Substitutions in a minibinder for a DUF1569 protein

An isoleucine flanked along its helix by acidic residues marks this site on a DUF1569 domain-containing protein from Bacteroidota. A second helix completes the surface with leucines and further acidic side chains. The binder is a helical miniprotein of 89 residues. Every structure and outcome here comes from computational prediction, and no binding has been measured.

Target sequence: MSDFLSPNLETFLGKLADLSSDTSPEWGSMNAQQMIEHLSNSMDLSIGELKVELSIPEEKVAGAVAYLHSEKPFPKGFKVNYAPENPSLRNKNLEAAIDELTIKWIAFQEYYANTPDASNLHPVYGELNEAAWLRVHSKHFTHHFLQFNL

Starting binder: SDEDEEEEREEIEKRLEKILEQLEELAKEVAKSDNKKVVRKAQILIEIILNLMNTDSENPEAKVKVIERLVNLIYSMVDEFKAERKKKQ

Co-folded model of the target and the binder:
């Protein structure tokens, strides 16, 4: 039994039904809409739509990847260089942000269906294929859903 | 109680029947679009919804809410391409 969410739309949207624009995080400084748009940015990252560089020494990447595949959750306060502290909002409301996330998830699925051998750089985990990106998204969504009591 | 469970089941069935009518309307509207990317995304969403409707769930109310959200997303996509088509005319 996995401690991490199954990475699919039914699971994610089912959990998000309990999220409102005034839901407060248990830790960190993001509001609900900022969190959703942050998840959408990670979807863009997974298909190469965001330019990033490694944020850790190359020799440490293998250890980070081992952590990714372990059963350990992302630590609270885990930050990556593509996620600014107080990002500005781009959607008019939470509903529109969740719509954007839904479309980005579909784009992720189509990208790897059409290019199954592709890999894309994660700033901590290095070049990841589809299976590894699914692991990232599973842990990443779980982390932020717990952050908002989802 | 058995009566409360039957009423919930009947309400879910009515919502699913409405969803099928909405999907038929949406499929016709999507077919009118010249924007291949919008059509492709809408078709994928419709396929996801149909699969969810044919799959058993331990929480049918939660599943219907997810389906209804996806239906509303398709309506929003249709409205957006209609507005774009009007501006180009």
């Amino acid at each position: 039994m996995s401690d991490f969410l199954s990475p699919n739309l039914e699971t994610f949207l089912g959990k998000l039904a309990d999220l409102s624009s005034d839901t407060s995080p248990e830790w960190g400084s993001m509001n609900a809409q900022q969190m959703i748009e942050h998840l959408s940015n990670s979807m863009d990252l997974s298909i190469g739509e965001l330019k990033v560089e490694l944020s850790i020494p190359e020799e440490k990447v293998a250890g980070a990847v081992a952590y990714l595949h372990s059963e350990k959750p992302f630590p609270k306060g885990f930050k990556v260089n593509y996620a600014p502290e107080n990002p500005s909002l781009r959607n008019k409301n939470l509903e529109a942000a969740i719509d954007e996330l839904t479309i980005k998830w579909i784009a992720f699925q189509e990208y790897y269906a059409n290019t199954p051998d592709a890999s894309n750089l994660h700033p901590v985990y290095g070049e990841l294929n589809e299976a590894a990106w699914l692991r990232v998204h599973s842990k990443h969504f779980t982390h932020h859903f717990l952050q908002f009591n989802l | 109680s058995d009566e409360d469970e039957e009423e919930e089941r009947e309400e879910i069935e009515k919502r699913l029947e409405k969803i099928l009518e909405q999907l038929e309307e949406l499929a016709k509207e999507v077919a009118k679009s010249d924007n291949k990317k919008v059509v492709r995304k809408a078709q994928i969403l419709i396929e996801i919804i149909l699969n969810l409707m044919n799959t058993d769930s331990e929480n049918p109310e939660a599943k219907v809410k997810v389906i209804e959200r996806l239906v509303n997303l398709i309506y929003s996509m249709v409205d957006e391409f209609k507005a774009e088509r009007k501006k180009k005319q």

On binder helix 2, Arg40 forms a salt bridge with target Glu110, Lys41 touches target Ile103, Ile44 and Leu45 meet target Ile106, and Leu52 rests against target Glu10. On binder helix 3, Val66 and Leu70 cover target Leu13, Arg69 pairs with target Glu95 and Asp99, and Leu73 lies across target Asp99, Thr102 and Ile103. Substitutions are always in the binder. Each variant is made from and compared with the baseline, the best design so far, initially the starting binder.

What do L52Y, R69A and L73R do together?

Prediction: The variant ranks far lower, with no reliable placement on the target. Alanine cannot keep the salt bridges of binder Arg69, and both leucines give way to larger, more polar residues. Any of these could be responsible.

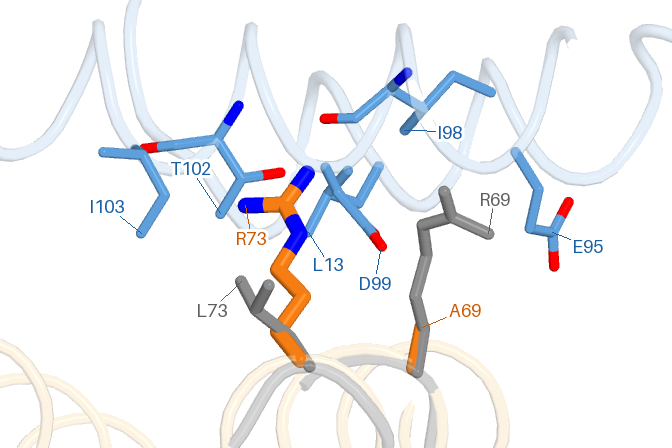
L73R and R69A, laid onto the baseline pose near target Glu95, Asp99 and Ile103, with old side chains gray, new ones orange and target residues blue. Throughout, dashed lines are the polar contacts of just the one model drawn; the discussion ignores those that don't recur across predictions.

How does L70E fare?

Prediction: It is expected to impair binding severely, and no dependable complex emerges. Binder Leu70 makes a hydrophobic contact with target Leu13. Glutamate probably fails because it puts a charge against that leucine, on an already acidic surface.

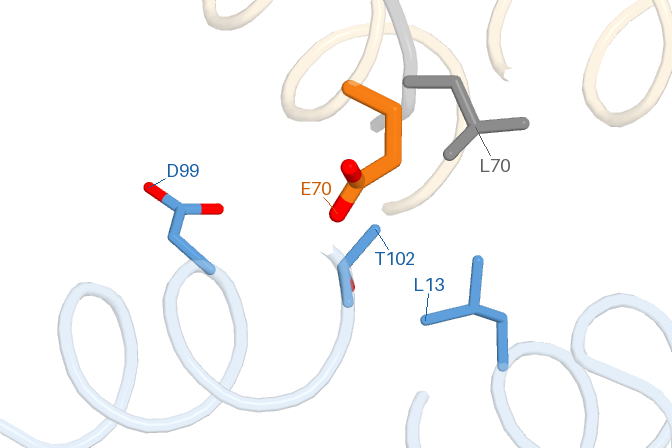
L70E beside target Leu13, Asp99 and Thr102.

What follows from E10A, R40S and L73F?

Prediction: This variant ranks much lower. Binder position 10 has no lasting target contact before or after. Ser40 hydrogen-bonds to target Glu110 in place of the salt bridge, while Phe73 keeps target Ile103 but loses Asp99 and Thr102. The binder shifts, its Asn51 reaching target Glu10 and its Val66 leaving target Leu13. The new contacts apparently do not repay the losses.

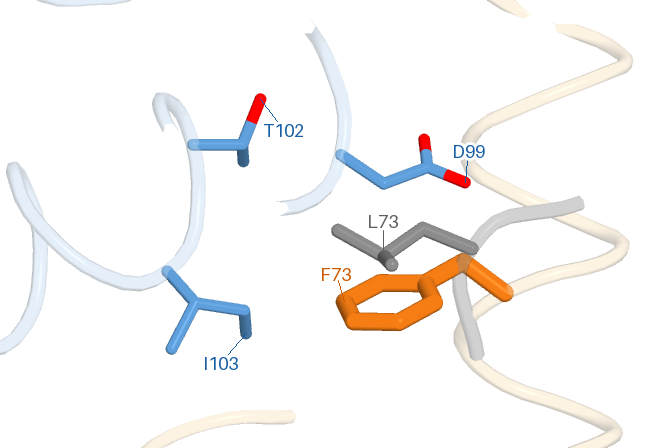
L73F with target Asp99, Thr102 and Ile103.

What is the effect of L52K?

Prediction: Modelled binding is greatly impaired, and the pose becomes uncertain. Lysine might seem a natural partner for target Glu10, but the leucine it replaces lies against that side chain. Its branched, nonpolar shape may matter more than an opposite charge.

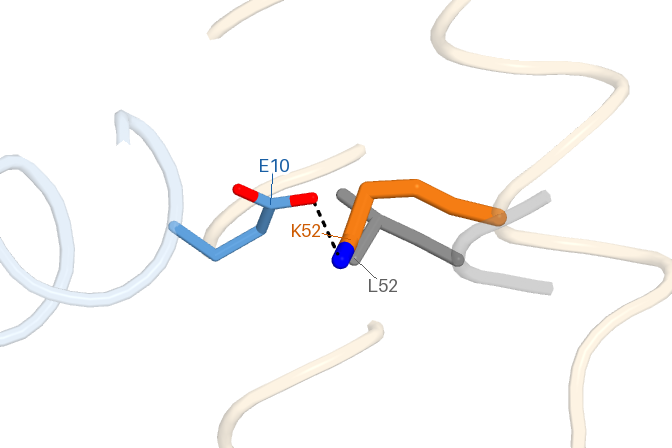
L52K next to target Glu10.

Where do K41L, I44V and L70S leave the design?

Prediction: It ranks far below the baseline. Binder position 41 trades target Ile103 for Ile106, the shorter Val44 keeps target Ile106 but loses Glu110, and Ser70 only grazes target Leu13. Thinner hydrophobic coverage is a plausible cause, though no substitution is isolated.

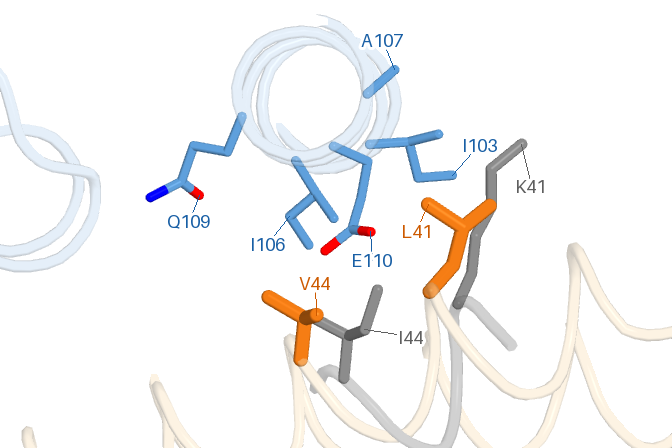
I44V and K41L near target Ile103, Ile106 and Glu110.

How do R40M, I48N and V66I compare with the baseline?

Prediction: The variant ranks lower. Met40 still touches target Glu110 and reaches Asn114, but cannot form a salt bridge. Asn48 sits closer against target Leu9 than isoleucine does and hydrogen-bonds to target Gln109, while Ile66 adds target Ala17 to Leu13. The pose moves, however, taking binder Arg69 off target Ile98 and binder Leu73 off target Asp99. Local gains may come at the expense of the wider fit.

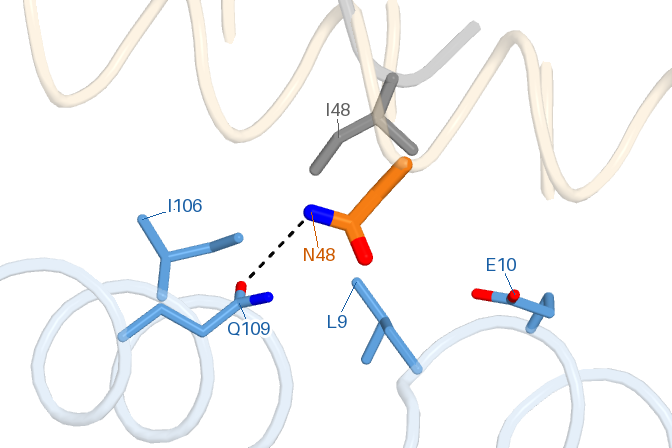
I48N among target Leu9, Glu10, Ile106 and Gln109.

What happens with L45R, L52K and L70V?

Prediction: The ranking falls steeply, and the binder finds no convincing position. L52K does this alone, so little can be learned about arginine facing target Ile106 or the smaller valine facing target Leu13.

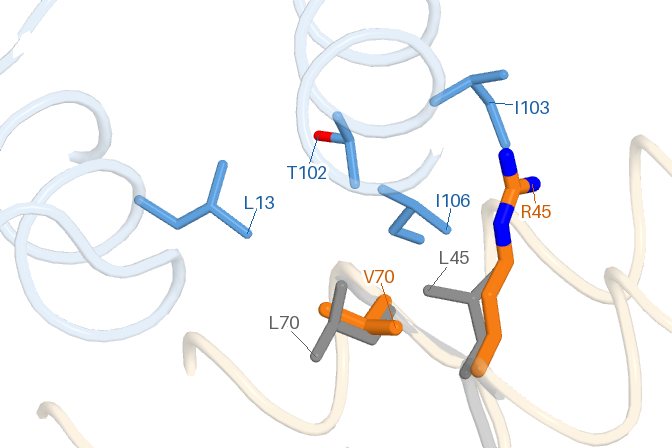
L45R and L70V, laid onto the baseline pose near target Leu13 and Ile106.

What does L52R do?

Prediction: It too is predicted to impair binding greatly, leaving no trustworthy pose. Arginine and lysine behave alike beside target Glu10, which strengthens the inference that positive charge cannot replace the packing of binder Leu52.

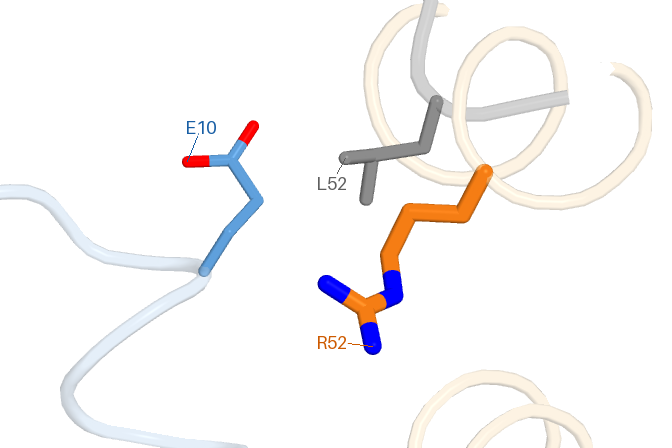
L52R next to target Glu10.

How does the design respond to R69F?

Prediction: It ranks far lower, without a well-defined complex. Binder Arg69 lies along target Ile98 and offers its charge to target Glu95 and Asp99. A rigid, uncharged ring probably suits this mixed environment less than a flexible chain with a positive tip.

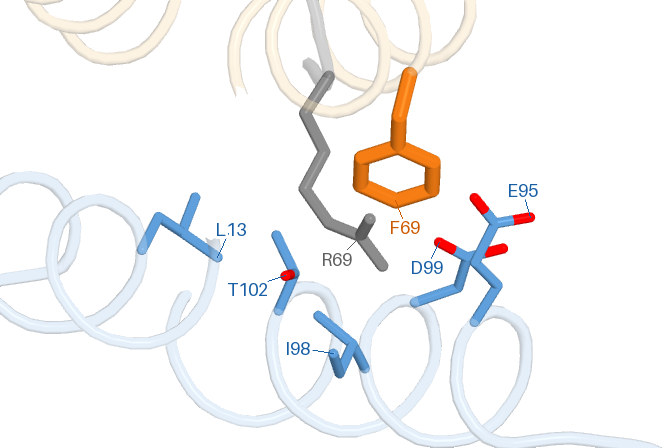
R69F near target Glu95, Ile98 and Asp99.

What comes of K41I, L45M and L73Y?

Prediction: Expected binding suffers badly, and the placement is unreliable. The original binder residues cover target Ile103, Ile106 and their neighbors. Tyrosine, like phenylalanine earlier, may fit position 73 poorly, but both rings arrive with other substitutions.

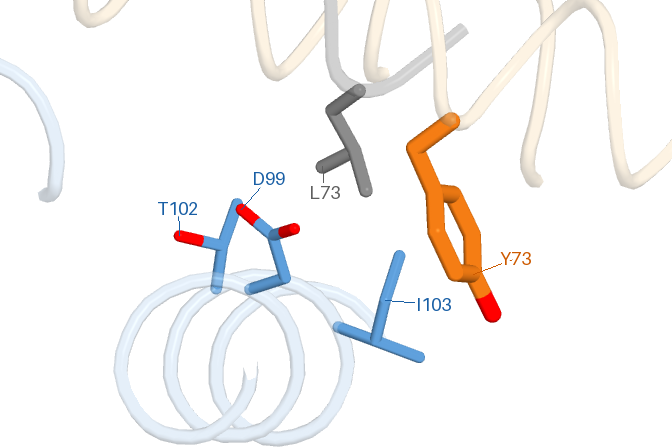
L73Y with target Asp99, Thr102 and Ile103.

How do K63E, R69T and L73I fare?

Prediction: They rank well below the baseline and give no credible pose. Binder Lys63 only brushes target Glu10, but glutamate there could repel it. Thr69 lacks arginine's reach and charge, and Ile73 branches closer to the backbone than leucine. Their shares of the loss cannot be separated.

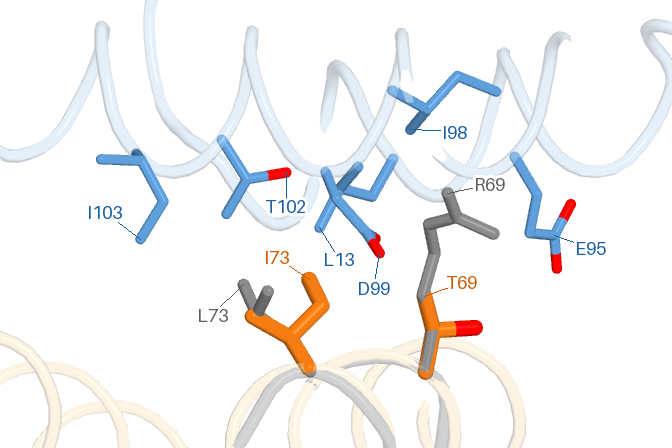
L73I and R69T, laid onto the baseline pose near target Glu95, Asp99 and Ile103.

What is the outcome of L45M, L52Q and L70V?

Prediction: This variant ranks far lower. Met45 leaves target Ile106 and scarcely reaches Ile103, Gln52 loses target Glu10, and Val70 meets target Ile106 instead of Leu13. Binder Arg40 also loses its salt bridge to target Glu110. Even nonpolar replacements do not preserve the leucine contacts in this combination.

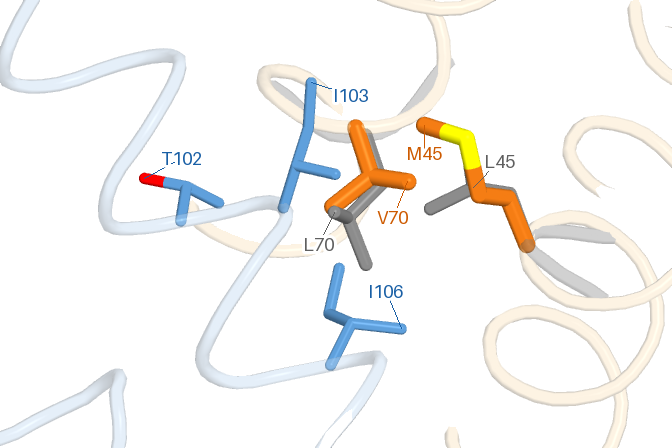
L45M and L70V near target Thr102, Ile103 and Ile106, with the old binder laid onto the new pose.

What do R40L, I44V and L52H bring?

Prediction: A large loss of predicted binding, with the binder's position left in doubt. Leu40 has no charge for target Glu110, Val44 offers less surface to target Ile106, and His52 replaces a leucine already shown to be sensitive. Each could contribute.

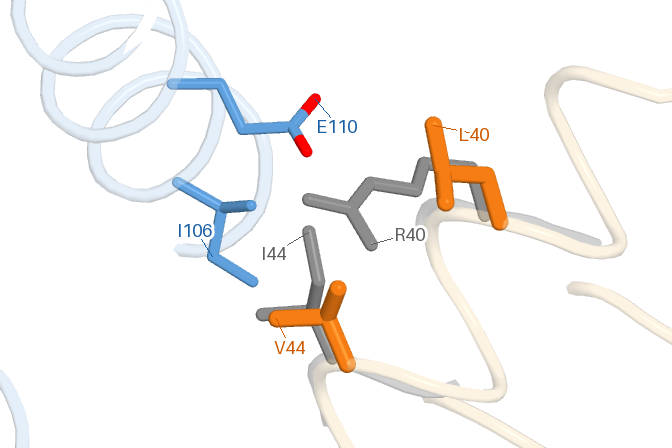
I44V and R40L, laid onto the baseline pose near target Ile106 and Glu110.

What is the effect of S76K?

Prediction: The variant ranks higher and becomes the baseline. Ser76, on binder helix 3, has no persistent contact with the target, whereas lysine reaches target Asp99 and forms a salt bridge. That pairing is the likely source of the gain. Unlike lysine at position 52, it adds a charge without sacrificing an existing contact.

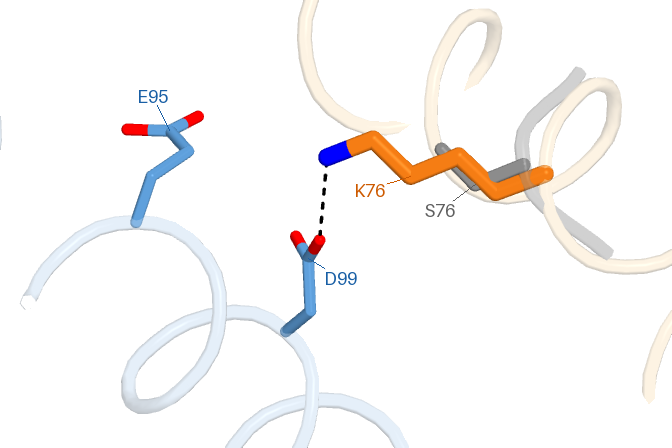
S76K near target Glu95 and Asp99.

What follows from E5P, K41R and A62K?

Prediction: Together they are predicted to improve binding, and all three join Lys76 in the baseline. Position 5, on binder helix 1, stays clear of the target. Arg41 exchanges target Ile103 for Ile106 and Glu110, forming a salt bridge with the latter. Lys62, where alanine made no regular contact, stretches over target Gly14 and Ala17 to pair with Asp18. Binder Ile48 gains target Glu10, while binder Arg69 loses target Leu13 and its salt bridge to Glu95. The new charge pairs plausibly outweigh those losses, but neither is tested alone.

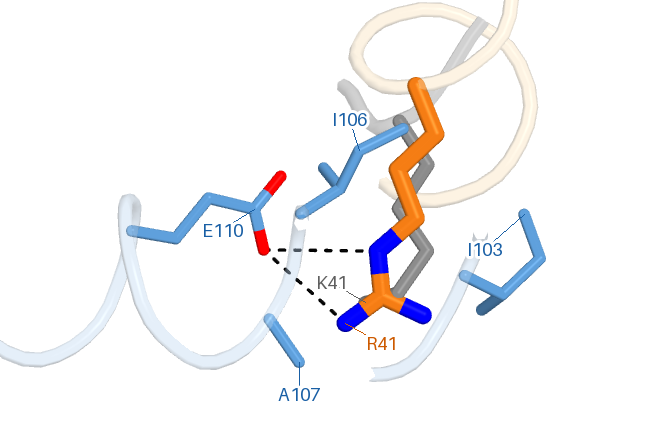
K41R near target Ile103, Ile106 and Glu110.

How do R41Q, V66P and R69E compare with this baseline?

Prediction: They rank much lower, and no reliable complex forms in the model. Gln41 removes the charge paired with target Glu110, proline may distort binder helix 3 over target Leu13, and Glu69 brings negative charge near target Glu95 and Asp99. Any of these could suffice.

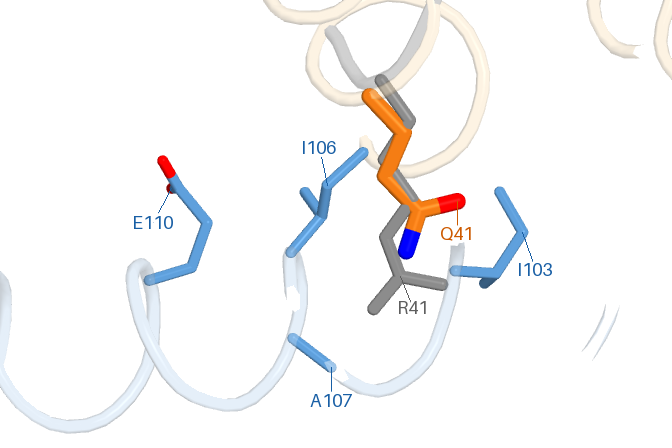
R41Q near target Ile103, Ile106 and Glu110.

What happens with L45Q, K62N and L70N?

Prediction: Computed binding is strongly impaired. Gln45 still meets target Ile106, but Asn62 keeps only a hydrogen bond to target Asp18, and Asn70 just skims target Leu13 and Thr102. Binder Asn51 gains a hydrogen bond to target Glu10, while binder Arg40, Arg69 and Leu73 all lose interactions. Polar amides seem poor stand-ins for the packing and charge removed.

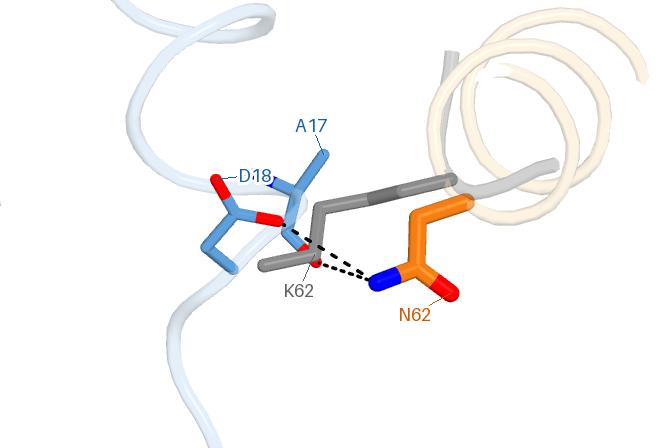
K62N with target Ala17 and Asp18, with the old binder laid onto the new pose.

What do E3L, L20K and I48L do together?

Prediction: The variant ranks higher and becomes the baseline. Binder positions 3, in a loop, and 20, on helix 1, make no sustained target contact in either form. Leu48 keeps isoleucine's contact with target Leu9 and drops the one with Glu10. These contacts do not explain the gain, which cannot be assigned to one substitution.

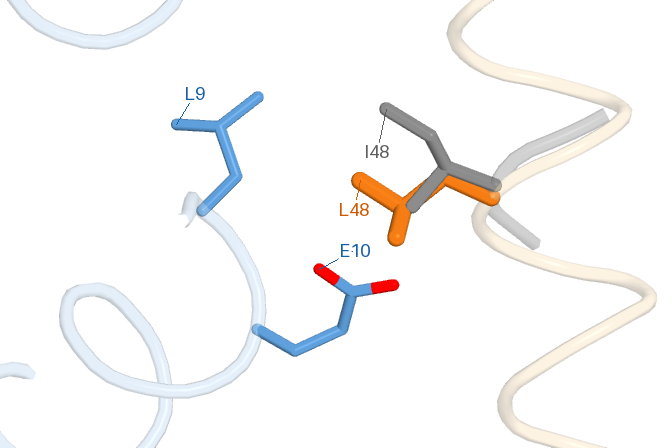
I48L beside target Leu9 and Glu10.

This last variant is the best overall, carrying E3L, E5P, L20K, K41R, I48L, A62K and S76K. It ranks far higher than the starting binder, and its interface is predicted with confidence.

Final binder: SDLDPEEEREEIEKRLEKIKEQLEELAKEVAKSDNKKVVRRAQILIELILNLMNTDSENPEKKVKVIERLVNLIYKMVDEFKAERKKKQ

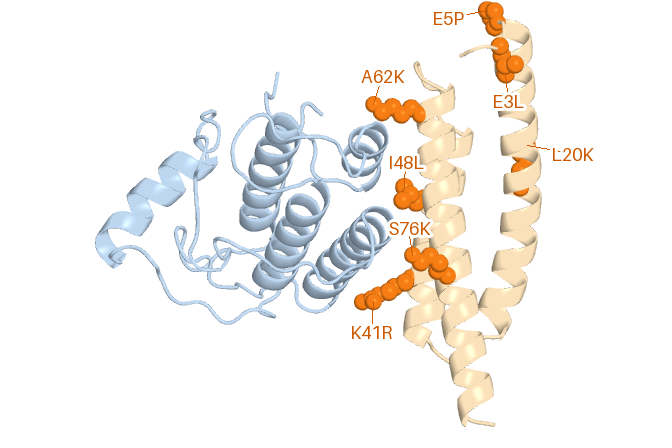
The whole final complex, with the target pale blue, the binder pale orange and side chains that differ from the start as orange spheres.

For this target, the predictions favor an aliphatic center on the binder: Ile44 and Leu45 against target Ile106, Leu48 against target Leu9, Leu52 against target Glu10, Val66 and Leu70 over target Leu13, and Leu73 across target Asp99, Thr102 and Ile103. Around it they favor long, positive side chains, with binder Lys76 reaching target Asp99, binder Arg41 reaching target Glu110, binder Lys62 reaching target Asp18, and binder Arg69 lying along target Ile98. Among the gains, only Lys76 is established by a single substitution.

The clearest things to avoid are lysine or arginine at binder position 52, glutamate at 70 and phenylalanine at 69. Combined substitutions also caution against shrinking Leu70, replacing Leu45 or Leu73, and removing the charge of Arg40. In these predictions, positive charge serves best where it reaches an acidic target residue and leaves the hydrophobic center intact.